The target is an endonuclease from Bacteria; the sequence shown may be one domain of it: MYFVYILRSRKDNNVYIGITSDIERRLKQHNSGKNLSTKYRTPFDLIYSEKTENRVDARNREKYFKSGVGREWIRDNMRP

The starting design is a nanobody, numbered sequentially along the chain shown: QVQLQESGGGVVGPGGSLRLACAFSGRTFSDYDMAWFRQTPGEERDFVAAISSKSGATSYGDFVEGRFTITRDNAKNTVNLQMNFLKPEDTADYYCAAFDSRSYDTSTIYWGQGTQVTVSS

The two are predicted to dock like this:
């Protein structure tokens, strides 16, 4: 079981999109400042998550969210 | 149940063109963002292009480099991918995908069975 999740940085107000098998653990990792890609953007709030059946579905959903059309969907359906 | 059927794949020489089509049925087409992905054996699917149901806005993977154009026809329930200036590295199975654009059921991706594009060098 996998999840696609979207975080919002309190520092820059932009999103981070990822996948994980454990959202709670992963959010803690991001906010601890130990993830190289996000350490200068902490703290993060979890603003969206959805469960997928497997990692492949989560990965493809993540790719969609990272596209311009997916980011449009996020802007239209997630609050600033 | 959403059903997607791709067509238009084939064999073409470098620099050639192909036009892929995807027929959508089973639900209201205007509720879905549509996309194309591609896959080579042993690799994850790569994002190629998407088109928004709401705005008609498009987006493309970086490797597309202006060579492909995605369009949708809501009257015919189809999405197309015009592929120009094809390169050997564009060889892949191409999949149509549908994403529910409403805010309440976004976890399901609907896939077609794919259409093979082969660019022979």
């Amino acid at each position: 079981m996998y999840f696609v999740y979207i975080l919002r940085s309190r520092k820059d107000n932009n999103v981070y999109i990822g996948i994980t098998s454990d959202i709670e653990r992963r959010l803690k990792q991001h906010n601890s400042g130990k993830n190289l890609s996000t350490k200068y953007r902490t703290p993060f709030d979890l603003i969206y998550s959805e469960k997928t059946e497997n990692r492949v579905d989560a990965r493809n959903r993540e790719k969609y969210f990272k596209s311009g059309v997916g980011r449009e969907w996020i802007r239209d359906n997630m609050r600033p | 149940q959403v059903q997607l059927q791709e067509s238009g794949g084939g064999v073409v020489g470098p620099g050639g063109s192909l036009r892929l089509a995807c027929a959508f049925s089973g639900r209201t087409f205007s509720d879905y963002d549509m996309a194309w992905f591609r896959q080579t054996p042993g690799e994850e699917r790569d994002f190629v292009a998407a088109i928004s149901s709401k705005s008609g806005a498009t987006s493309y993977g970086d490797f597309v480099e202006g060579r492909f154009t995605i369009t949708r026809d809501n009257a015919k329930n189809t999405v197309n991918l015009q592929m120009n200036f094809l390169k050997p590295e564009d060889t892949a199975d191409y999949y149509c995908a549908a994403f529910d654009s409403r805010s309440y059921d976004t976890s399901t991706i609907y896939w077609g069975q794919g259409t093979q594009v082969t660019v022979s060098s």

Every structure here is a computed model, and every effect on binding is an estimate drawn from such models; none of it has been tested at the bench.

### S107F

The first candidate carries the edit S107F, in CDR3 of the binder, and the modelled interface stays about where it was. In the starting design, S107 only skirts target residues E50, K51, T52 and R61. The phenylalanine reaches further, lying against E50 and R61 while its backbone pairs with that of K51. More contact brings no predicted gain, perhaps because a greasy ring earns little beside two charged residues. The starting design remains the template.

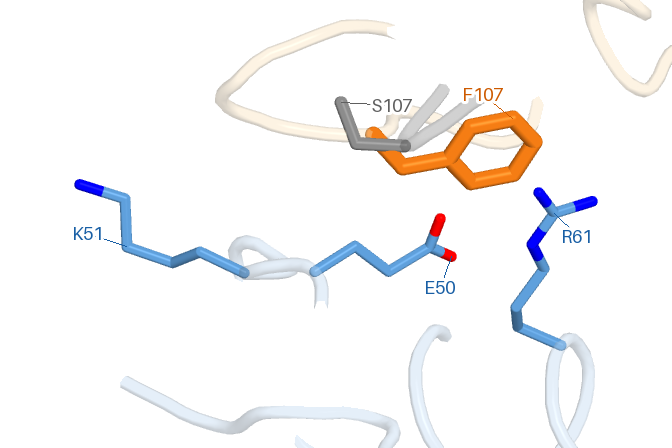
S107F in close-up, with the old side chain gray, the new one orange and target residues E50, K51 and R61 in blue. In every panel, a dashed line is a polar contact in that particular model; the text goes by what most predictions agree on, which may be fewer bonds.

### D100P

D100P changes another CDR3 residue, and with it the modelled interface improves. The aspartate has only a glancing approach to the target's W73, and the proline does little more, coming near R61 and W73. The clearer differences are in its neighbours: S103 now rests against Y48 and W73, and S107 against E50, while E44 loses its close contact with R59. Proline is stiffer than aspartate, so it may help by steadying the loop rather than by touching the target. D100P is carried forward, and the template now includes it.

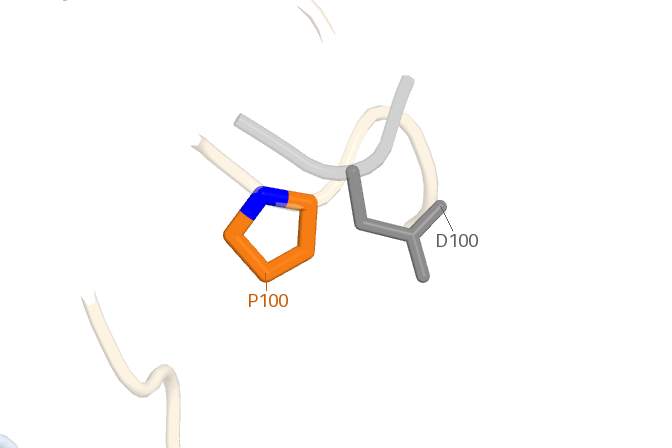
D100P in close-up, with no target residue near enough to be drawn.

### S107F on the D100P template

Here S107F returns, this time alongside P100, and the modelled interface deteriorates. In this template S107 has more to lose than before: it hydrogen-bonds to E50 and shares a backbone pairing with K51. F107 still lies against E50 and R61, but both of those bonds are gone. So are S103's contact with Y48 and D105's backbone pairing with K51. A likely reason is that phenylalanine's side chain cannot hydrogen-bond to the glutamate as serine's can. S107 stays in the template.

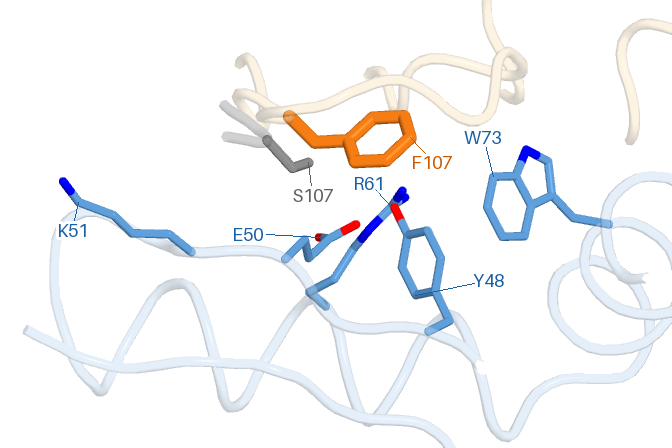
S107F on the D100P template, with target residues Y48, E50, K51, R61 and W73.

### F99W + T106W

This candidate puts two tryptophans into CDR3, F99W and T106W, and the modelled interface deteriorates severely. In the template, F99 lies against the target's R61 and Y64, and T106 sits loosely near K51. With both edits in place, the model no longer settles on a dependable placement of the binder, so no new contacts can be read. Two large side chains may be more than this closely fitted loop can absorb, but the pair does not show which one does the harm. The template is unchanged.

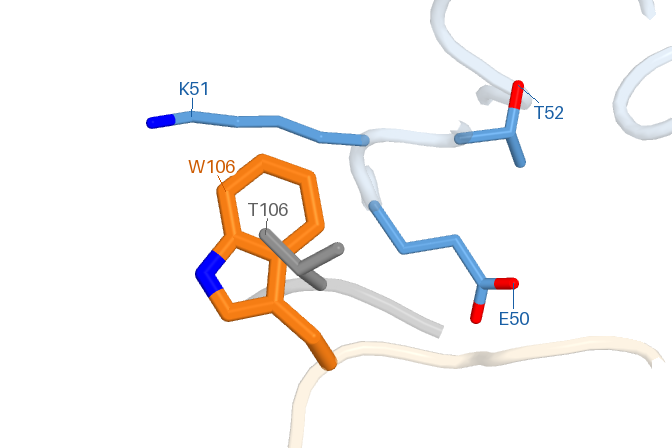
T106W laid onto the earlier design's pose, with target residues E50, K51 and T52.

### A50W

With A50W, in CDR2, there is again a severe predicted loss. A50 is a small residue resting against V69 of the target. Once tryptophan replaces it, the modelled binder has no reliable position on the target. The simplest inference is size: there seems to be room for a methyl group here, but not for a bulky double ring. A50 is kept.

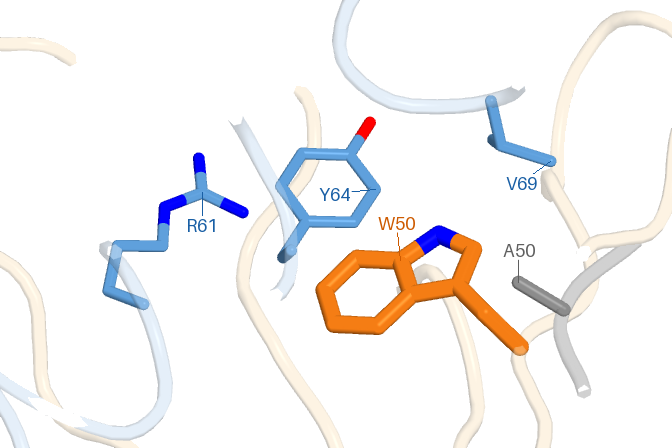
A50W in close-up, with target residues R61, Y64 and V69.

### I51Y

I51Y alters the residue next door in CDR2, and the modelled interface is essentially unmoved. Isoleucine has only a marginal approach to V69, and tyrosine has the same. Two contacts elsewhere disappear, D33 with V69 and S107 with E50, yet the prediction hardly registers them. Position 51 seems to lie at the edge of the interface, where a change of side chain matters little. The template keeps I51.

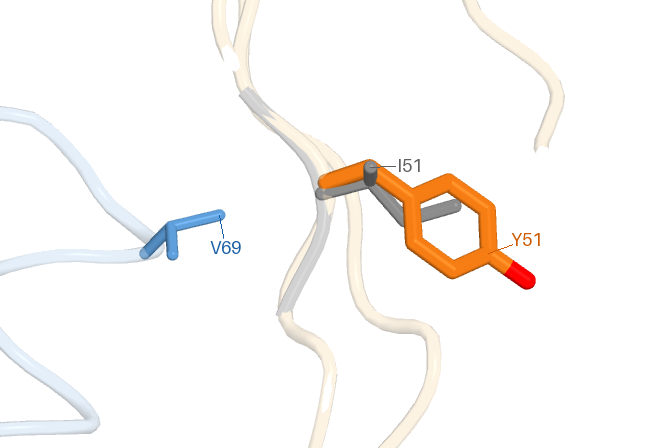
I51Y in close-up, with target residue V69.

### I109R

The edit I109R, near the end of CDR3, makes the modelled interface far worse. I109 nestles against D57, N60 and R61 of the target. With arginine there, the predicted complex loses any dependable arrangement. D57 might have welcomed a positive charge, but R61 is just as close and would repel it, which may be part of the trouble. I109 stays.

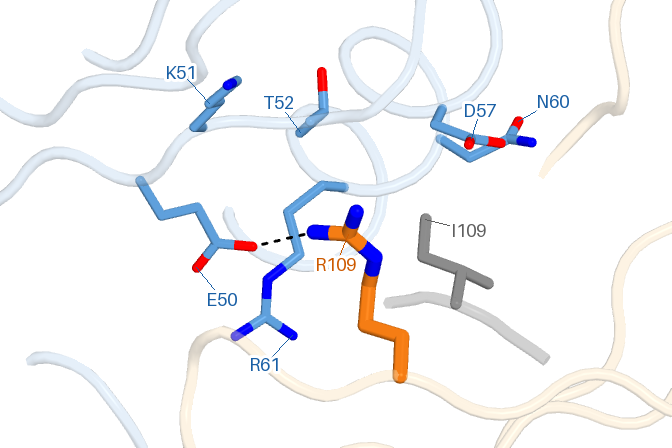
I109R in close-up, with target residues E50, K51, T52, D57, N60 and R61.

### S52T

S52T, in CDR2, is a small change, yet the modelled interface weakens. S52 hydrogen-bonds to the target's E72; T52 gives up that bond and leans on V69 instead. W111 gains a hydrogen bond to D57, but D33 loses V69, S107 loses E50 and I109 loses N60. Threonine still has a hydroxyl, so the added methyl group, rather than any loss of polarity, probably upsets the earlier arrangement. The edit is not carried forward.

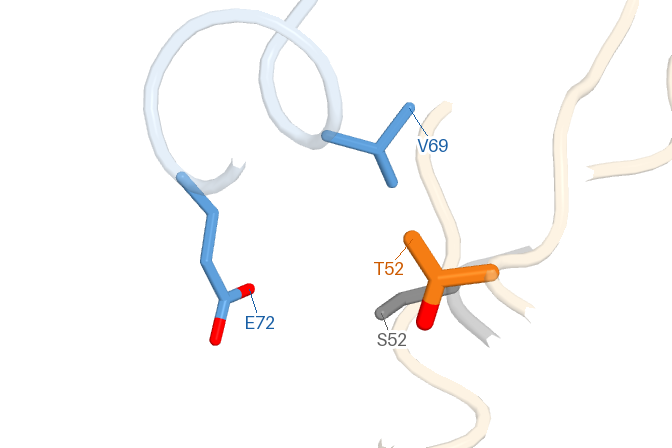
S52T in close-up, with target residues V69 and E72.

### S55D + S101E

Two serines become acidic in this candidate, S55D in CDR2 and S101E in CDR3, and the modelled interface is the poorer for it. S55 hydrogen-bonds to E72, whereas D55 places a negative charge close to that same glutamate. S101 holds W73 through its backbone, and E101 has no lasting contact at all. K54 gains a contact with D76, but S103 parts from W73, and S107 from both E50 and K51. Repulsion between D55 and E72 is a plausible contributor, though the two edits cannot be separated. Both serines remain.

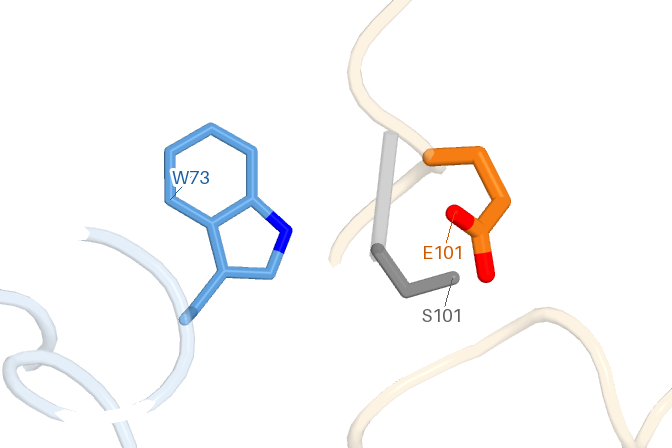
S101E in close-up, with target residue W73.

### S52A + S55L

S52A and S55L together remove two CDR2 hydroxyls, and the modelled interface declines. In the template both serines hydrogen-bond to E72. Afterwards A52 merely comes near V69, and L55 finds no stable partner. Neither new side chain can hydrogen-bond, which probably leaves the glutamate less well satisfied. How the loss divides between the two positions is unknown. The template keeps both serines.

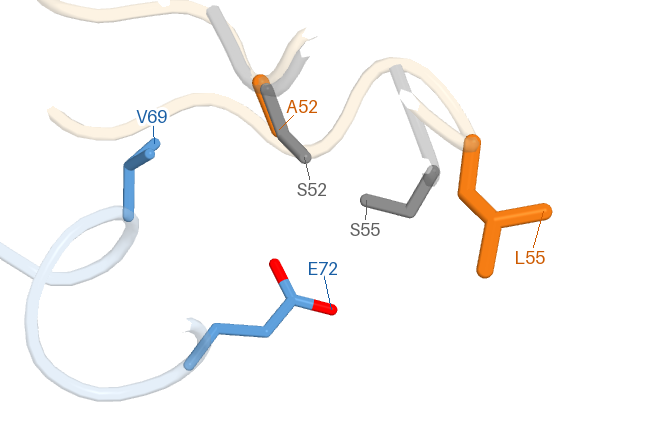
S52A and S55L in close-up, with target residues V69 and E72.

### S103N

S103N, in CDR3, leaves the modelled interface about level. S103 touches Y48 and W73; N103 turns to N77 instead. The backbone pairings of D105 and S107 with K51 also vanish. One polar residue has replaced another, and the new contact may roughly offset those lost. With no predicted advantage, the edit is set aside.

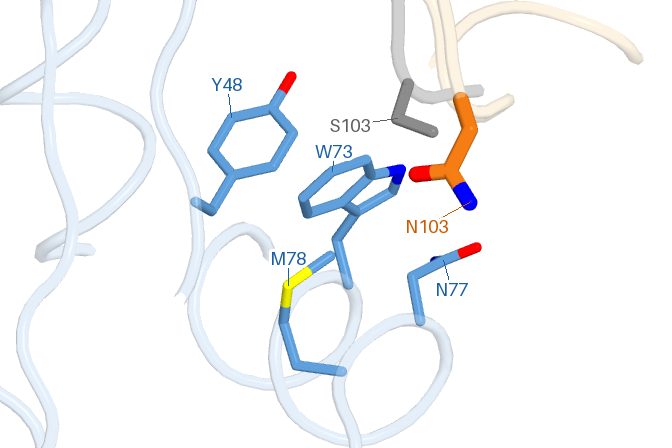
S103N in close-up, with target residues Y48, W73, N77 and M78.

### D105E

Lengthening an acidic CDR3 side chain with D105E makes no real difference to the modelled interface. D105 meets K51 through a backbone pairing. E105 loses that pairing and stays only loosely near E50 and K51. The charge is the same and the side chain just slightly longer, which fits the flat result. The template retains D105.

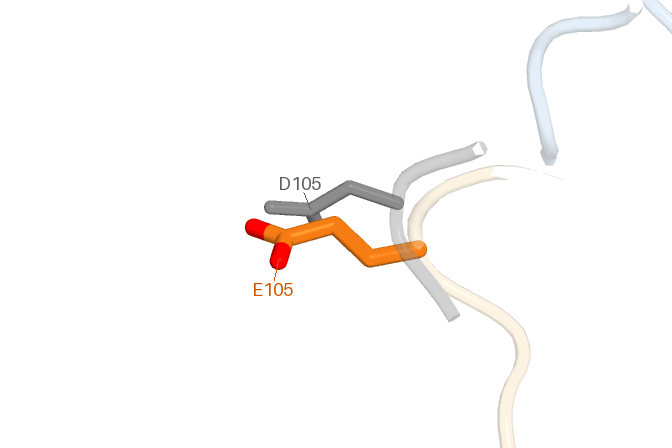
D105E in close-up, with no target residue near enough to be drawn.

### F99Q

F99Q replaces an aromatic CDR3 residue with a polar one, and the modelled interface suffers heavily. F99 lies against R61 and Y64 of the target. With glutamine, no trustworthy placement of the binder emerges. Glutamine has neither the ring nor the greasy surface that phenylalanine offers Y64, and this is the likeliest cause. F99 is retained.

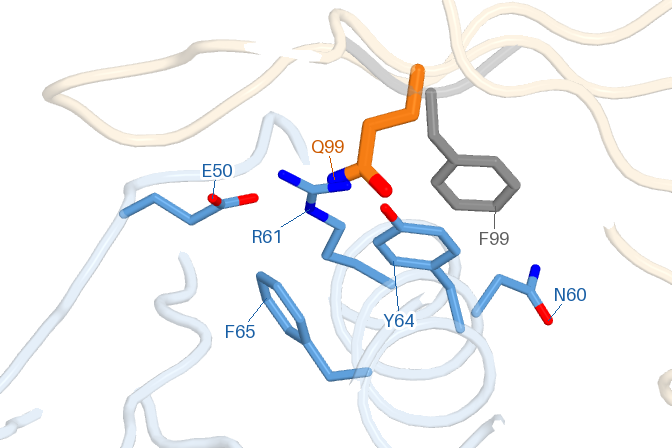
F99Q laid onto the earlier design's pose, with target residues E50, N60, R61, Y64 and F65.

### F99M + I109R

F99M joins I109R in this candidate, and the modelled interface falls apart to a large degree. The template's contacts are F99 with R61 and Y64, and I109 with D57, N60 and R61; no dependable contacts replace them. I109R alone already has an effect of this kind, so its charge beside R61 may suffice to explain the result. Whether methionine is tolerable at 99 cannot be told from this pair. Neither edit enters the template.

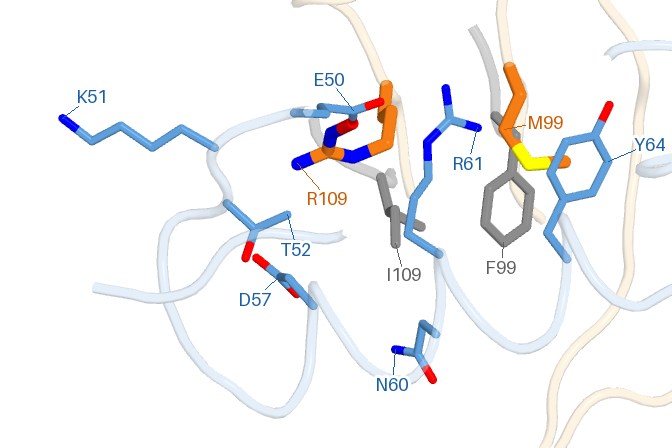
F99M and I109R in close-up, with target residues E50, K51, T52, D57, N60, R61 and Y64.

### T58M + S59M

T58M and S59M place two methionines side by side in CDR2, and the modelled interface is badly damaged. T58 only comes near V69, but S59 does more: it touches G68, and its side chain hydrogen-bonds to the backbone of V69. With both methionines the model yields no steady placement. Methionine is bulkier than serine and cannot replace its hydroxyl, a probable factor at 59, although the edits were not separated. The template stands.

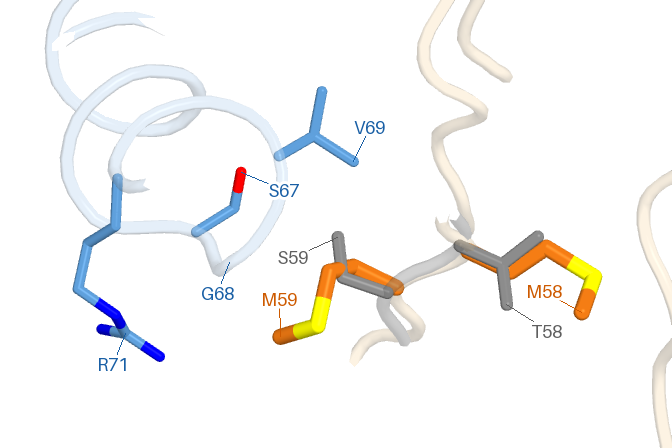
T58M and S59M in close-up, with target residues S67, G68, V69 and R71.

### F99W

F99W by itself also weakens the modelled interface, though less drastically than when paired with T106W. W99 still reaches R61 and Y64, as F99 does, and S59 gains a hydrogen bond to S67. Against that, D33 loses V69, I109 loses N60, and D105 loses its backbone pairing with K51. An aromatic ring alone is evidently not enough; the larger tryptophan may push its neighbours out of place. F99 holds its position.

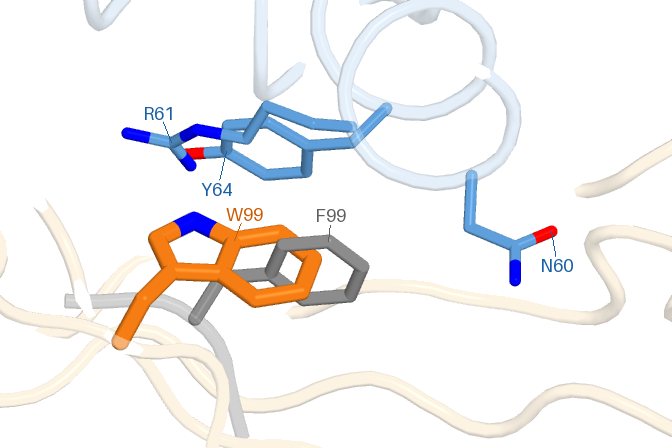
F99W in close-up, with target residues N60, R61 and Y64.

### S101A + S103P

With S101A and S103P, both in CDR3, the modelled interface improves greatly. A101 keeps the hydrogen bond to W73, since the backbone makes it. P103 keeps S103's contacts with Y48 and W73 and adds N77. Nearby, F99 gains N60, and the backbone of P100 now bonds to R61 and W73; S107 loses E50 and I109 loses N60. A stiffer loop with more nonpolar surface may be the reason, but the credit belongs to the pair. Both edits join D100P in the template.

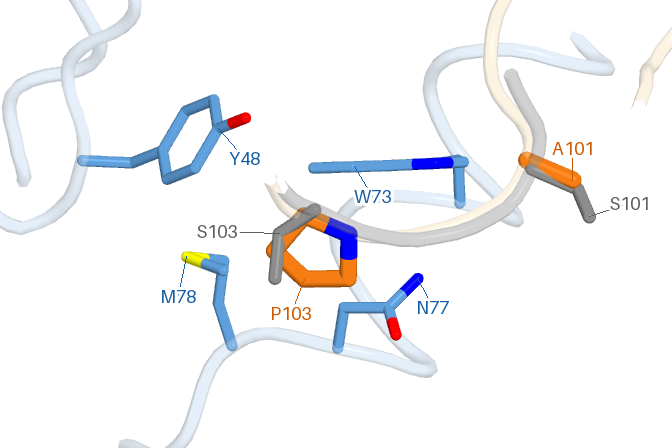
S101A and S103P in close-up, with target residues Y48, W73, N77 and M78.

### T108G

T108G, also in CDR3, brings a further predicted improvement. Neither T108 nor G108 has a steady contact with the target, so the benefit must be indirect. A50 gains Y64, S59 gains V69 and Y104 gains Y48. In exchange, D33 loses V69, S52 its hydrogen bond to E72, and K54 its salt bridge with D76. These mixed changes don't settle the cause; glycine's flexibility may let the loop adjust. T108G is carried forward.

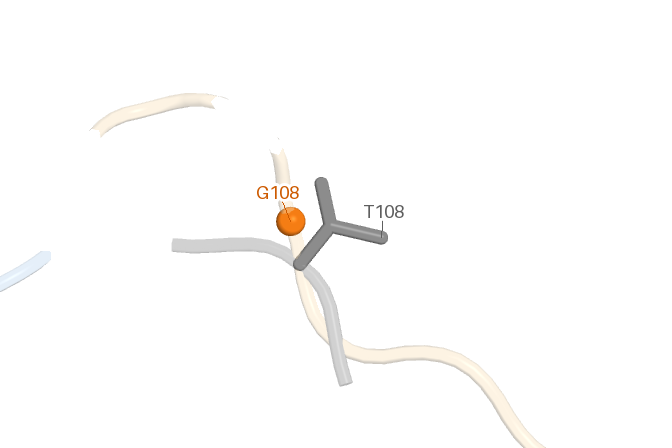
T108G in close-up, with no target residue near enough to be drawn.

### F99I + R102M

F99I and R102M together make the modelled interface worse. F99 spans N60, R61 and Y64, while I99 keeps only Y64. M102 stays as peripheral to W73 as R102 was. D33 regains V69, E44 gains a salt bridge with R55, and S52 recovers its bond to E72, but D33 and A50 lose Y64 and F37 loses K63. Isoleucine's smaller, non-aromatic side chain probably covers less of the target, though R102M may contribute. The template is unchanged.

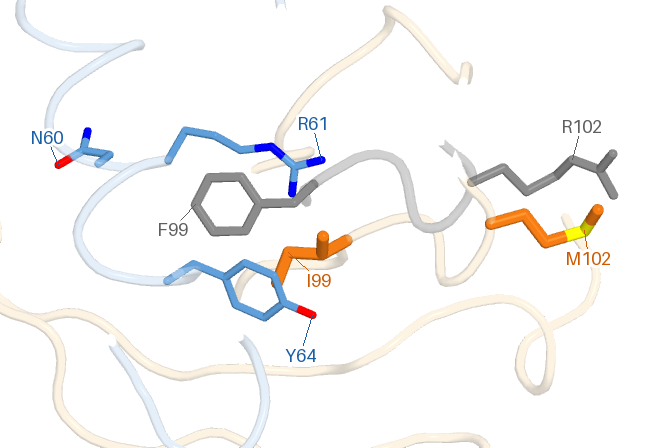
F99I and R102M in close-up, with target residues N60, R61 and Y64.

### The best design

The best candidate overall is the starting nanobody with D100P + S101A + S103P + T108G, and its modelled interface is far better than the starting one: QVQLQESGGGVVGPGGSLRLACAFSGRTFSDYDMAWFRQTPGEERDFVAAISSKSGATSYGDFVEGRFTITRDNAKNTVNLQMNFLKPEDTADYYCAAFPARPYDTSGIYWGQGTQVTVSS

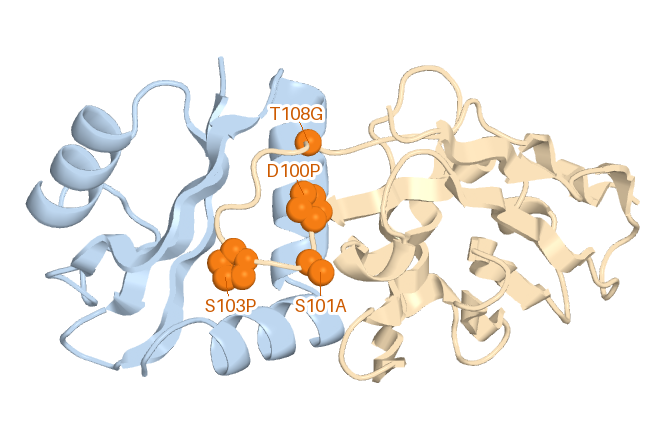
The whole final complex, with the target pale blue, the binder pale orange and the side chains that differ from the start shown as orange spheres.

### What this target wants from a binder

The predictions favor a compact aromatic at 99, set against N60, R61 and Y64. Glutamine there is severely unfavorable and tryptophan is worse than phenylalanine; isoleucine and methionine were seen only in company. Position 109 favors a nonpolar residue beside D57 and R61, and arginine should be avoided.

The framework contributes too. E44 forms salt bridges with R59 and K63, F37 lies against N60 and K63, and R45 bonds to K63 through its backbone. An acid suits this basic patch. D33 adds a hydrogen bond to Y64.

In CDR2, position 50 calls for a small residue, and tryptophan is to be avoided. S59 is worth keeping for its hydrogen bonds to S67 and the backbone of V69. Serine is also the safer choice at 52, where threonine lowers the prediction, yet its bond to E72 is absent from the best model and so does not look essential. At 55, an acid near E72 looks unwise, though that rests on a paired edit.

In CDR3, proline at 100 is favored on its own evidence. Alanine at 101 and proline at 103 are favored as a pair, meeting W73 and N77. Glycine at 108 helps without touching the target. Phenylalanine at 107 brings no benefit, and positions 51 and 105 tolerate the single changes seen, so they offer little leverage.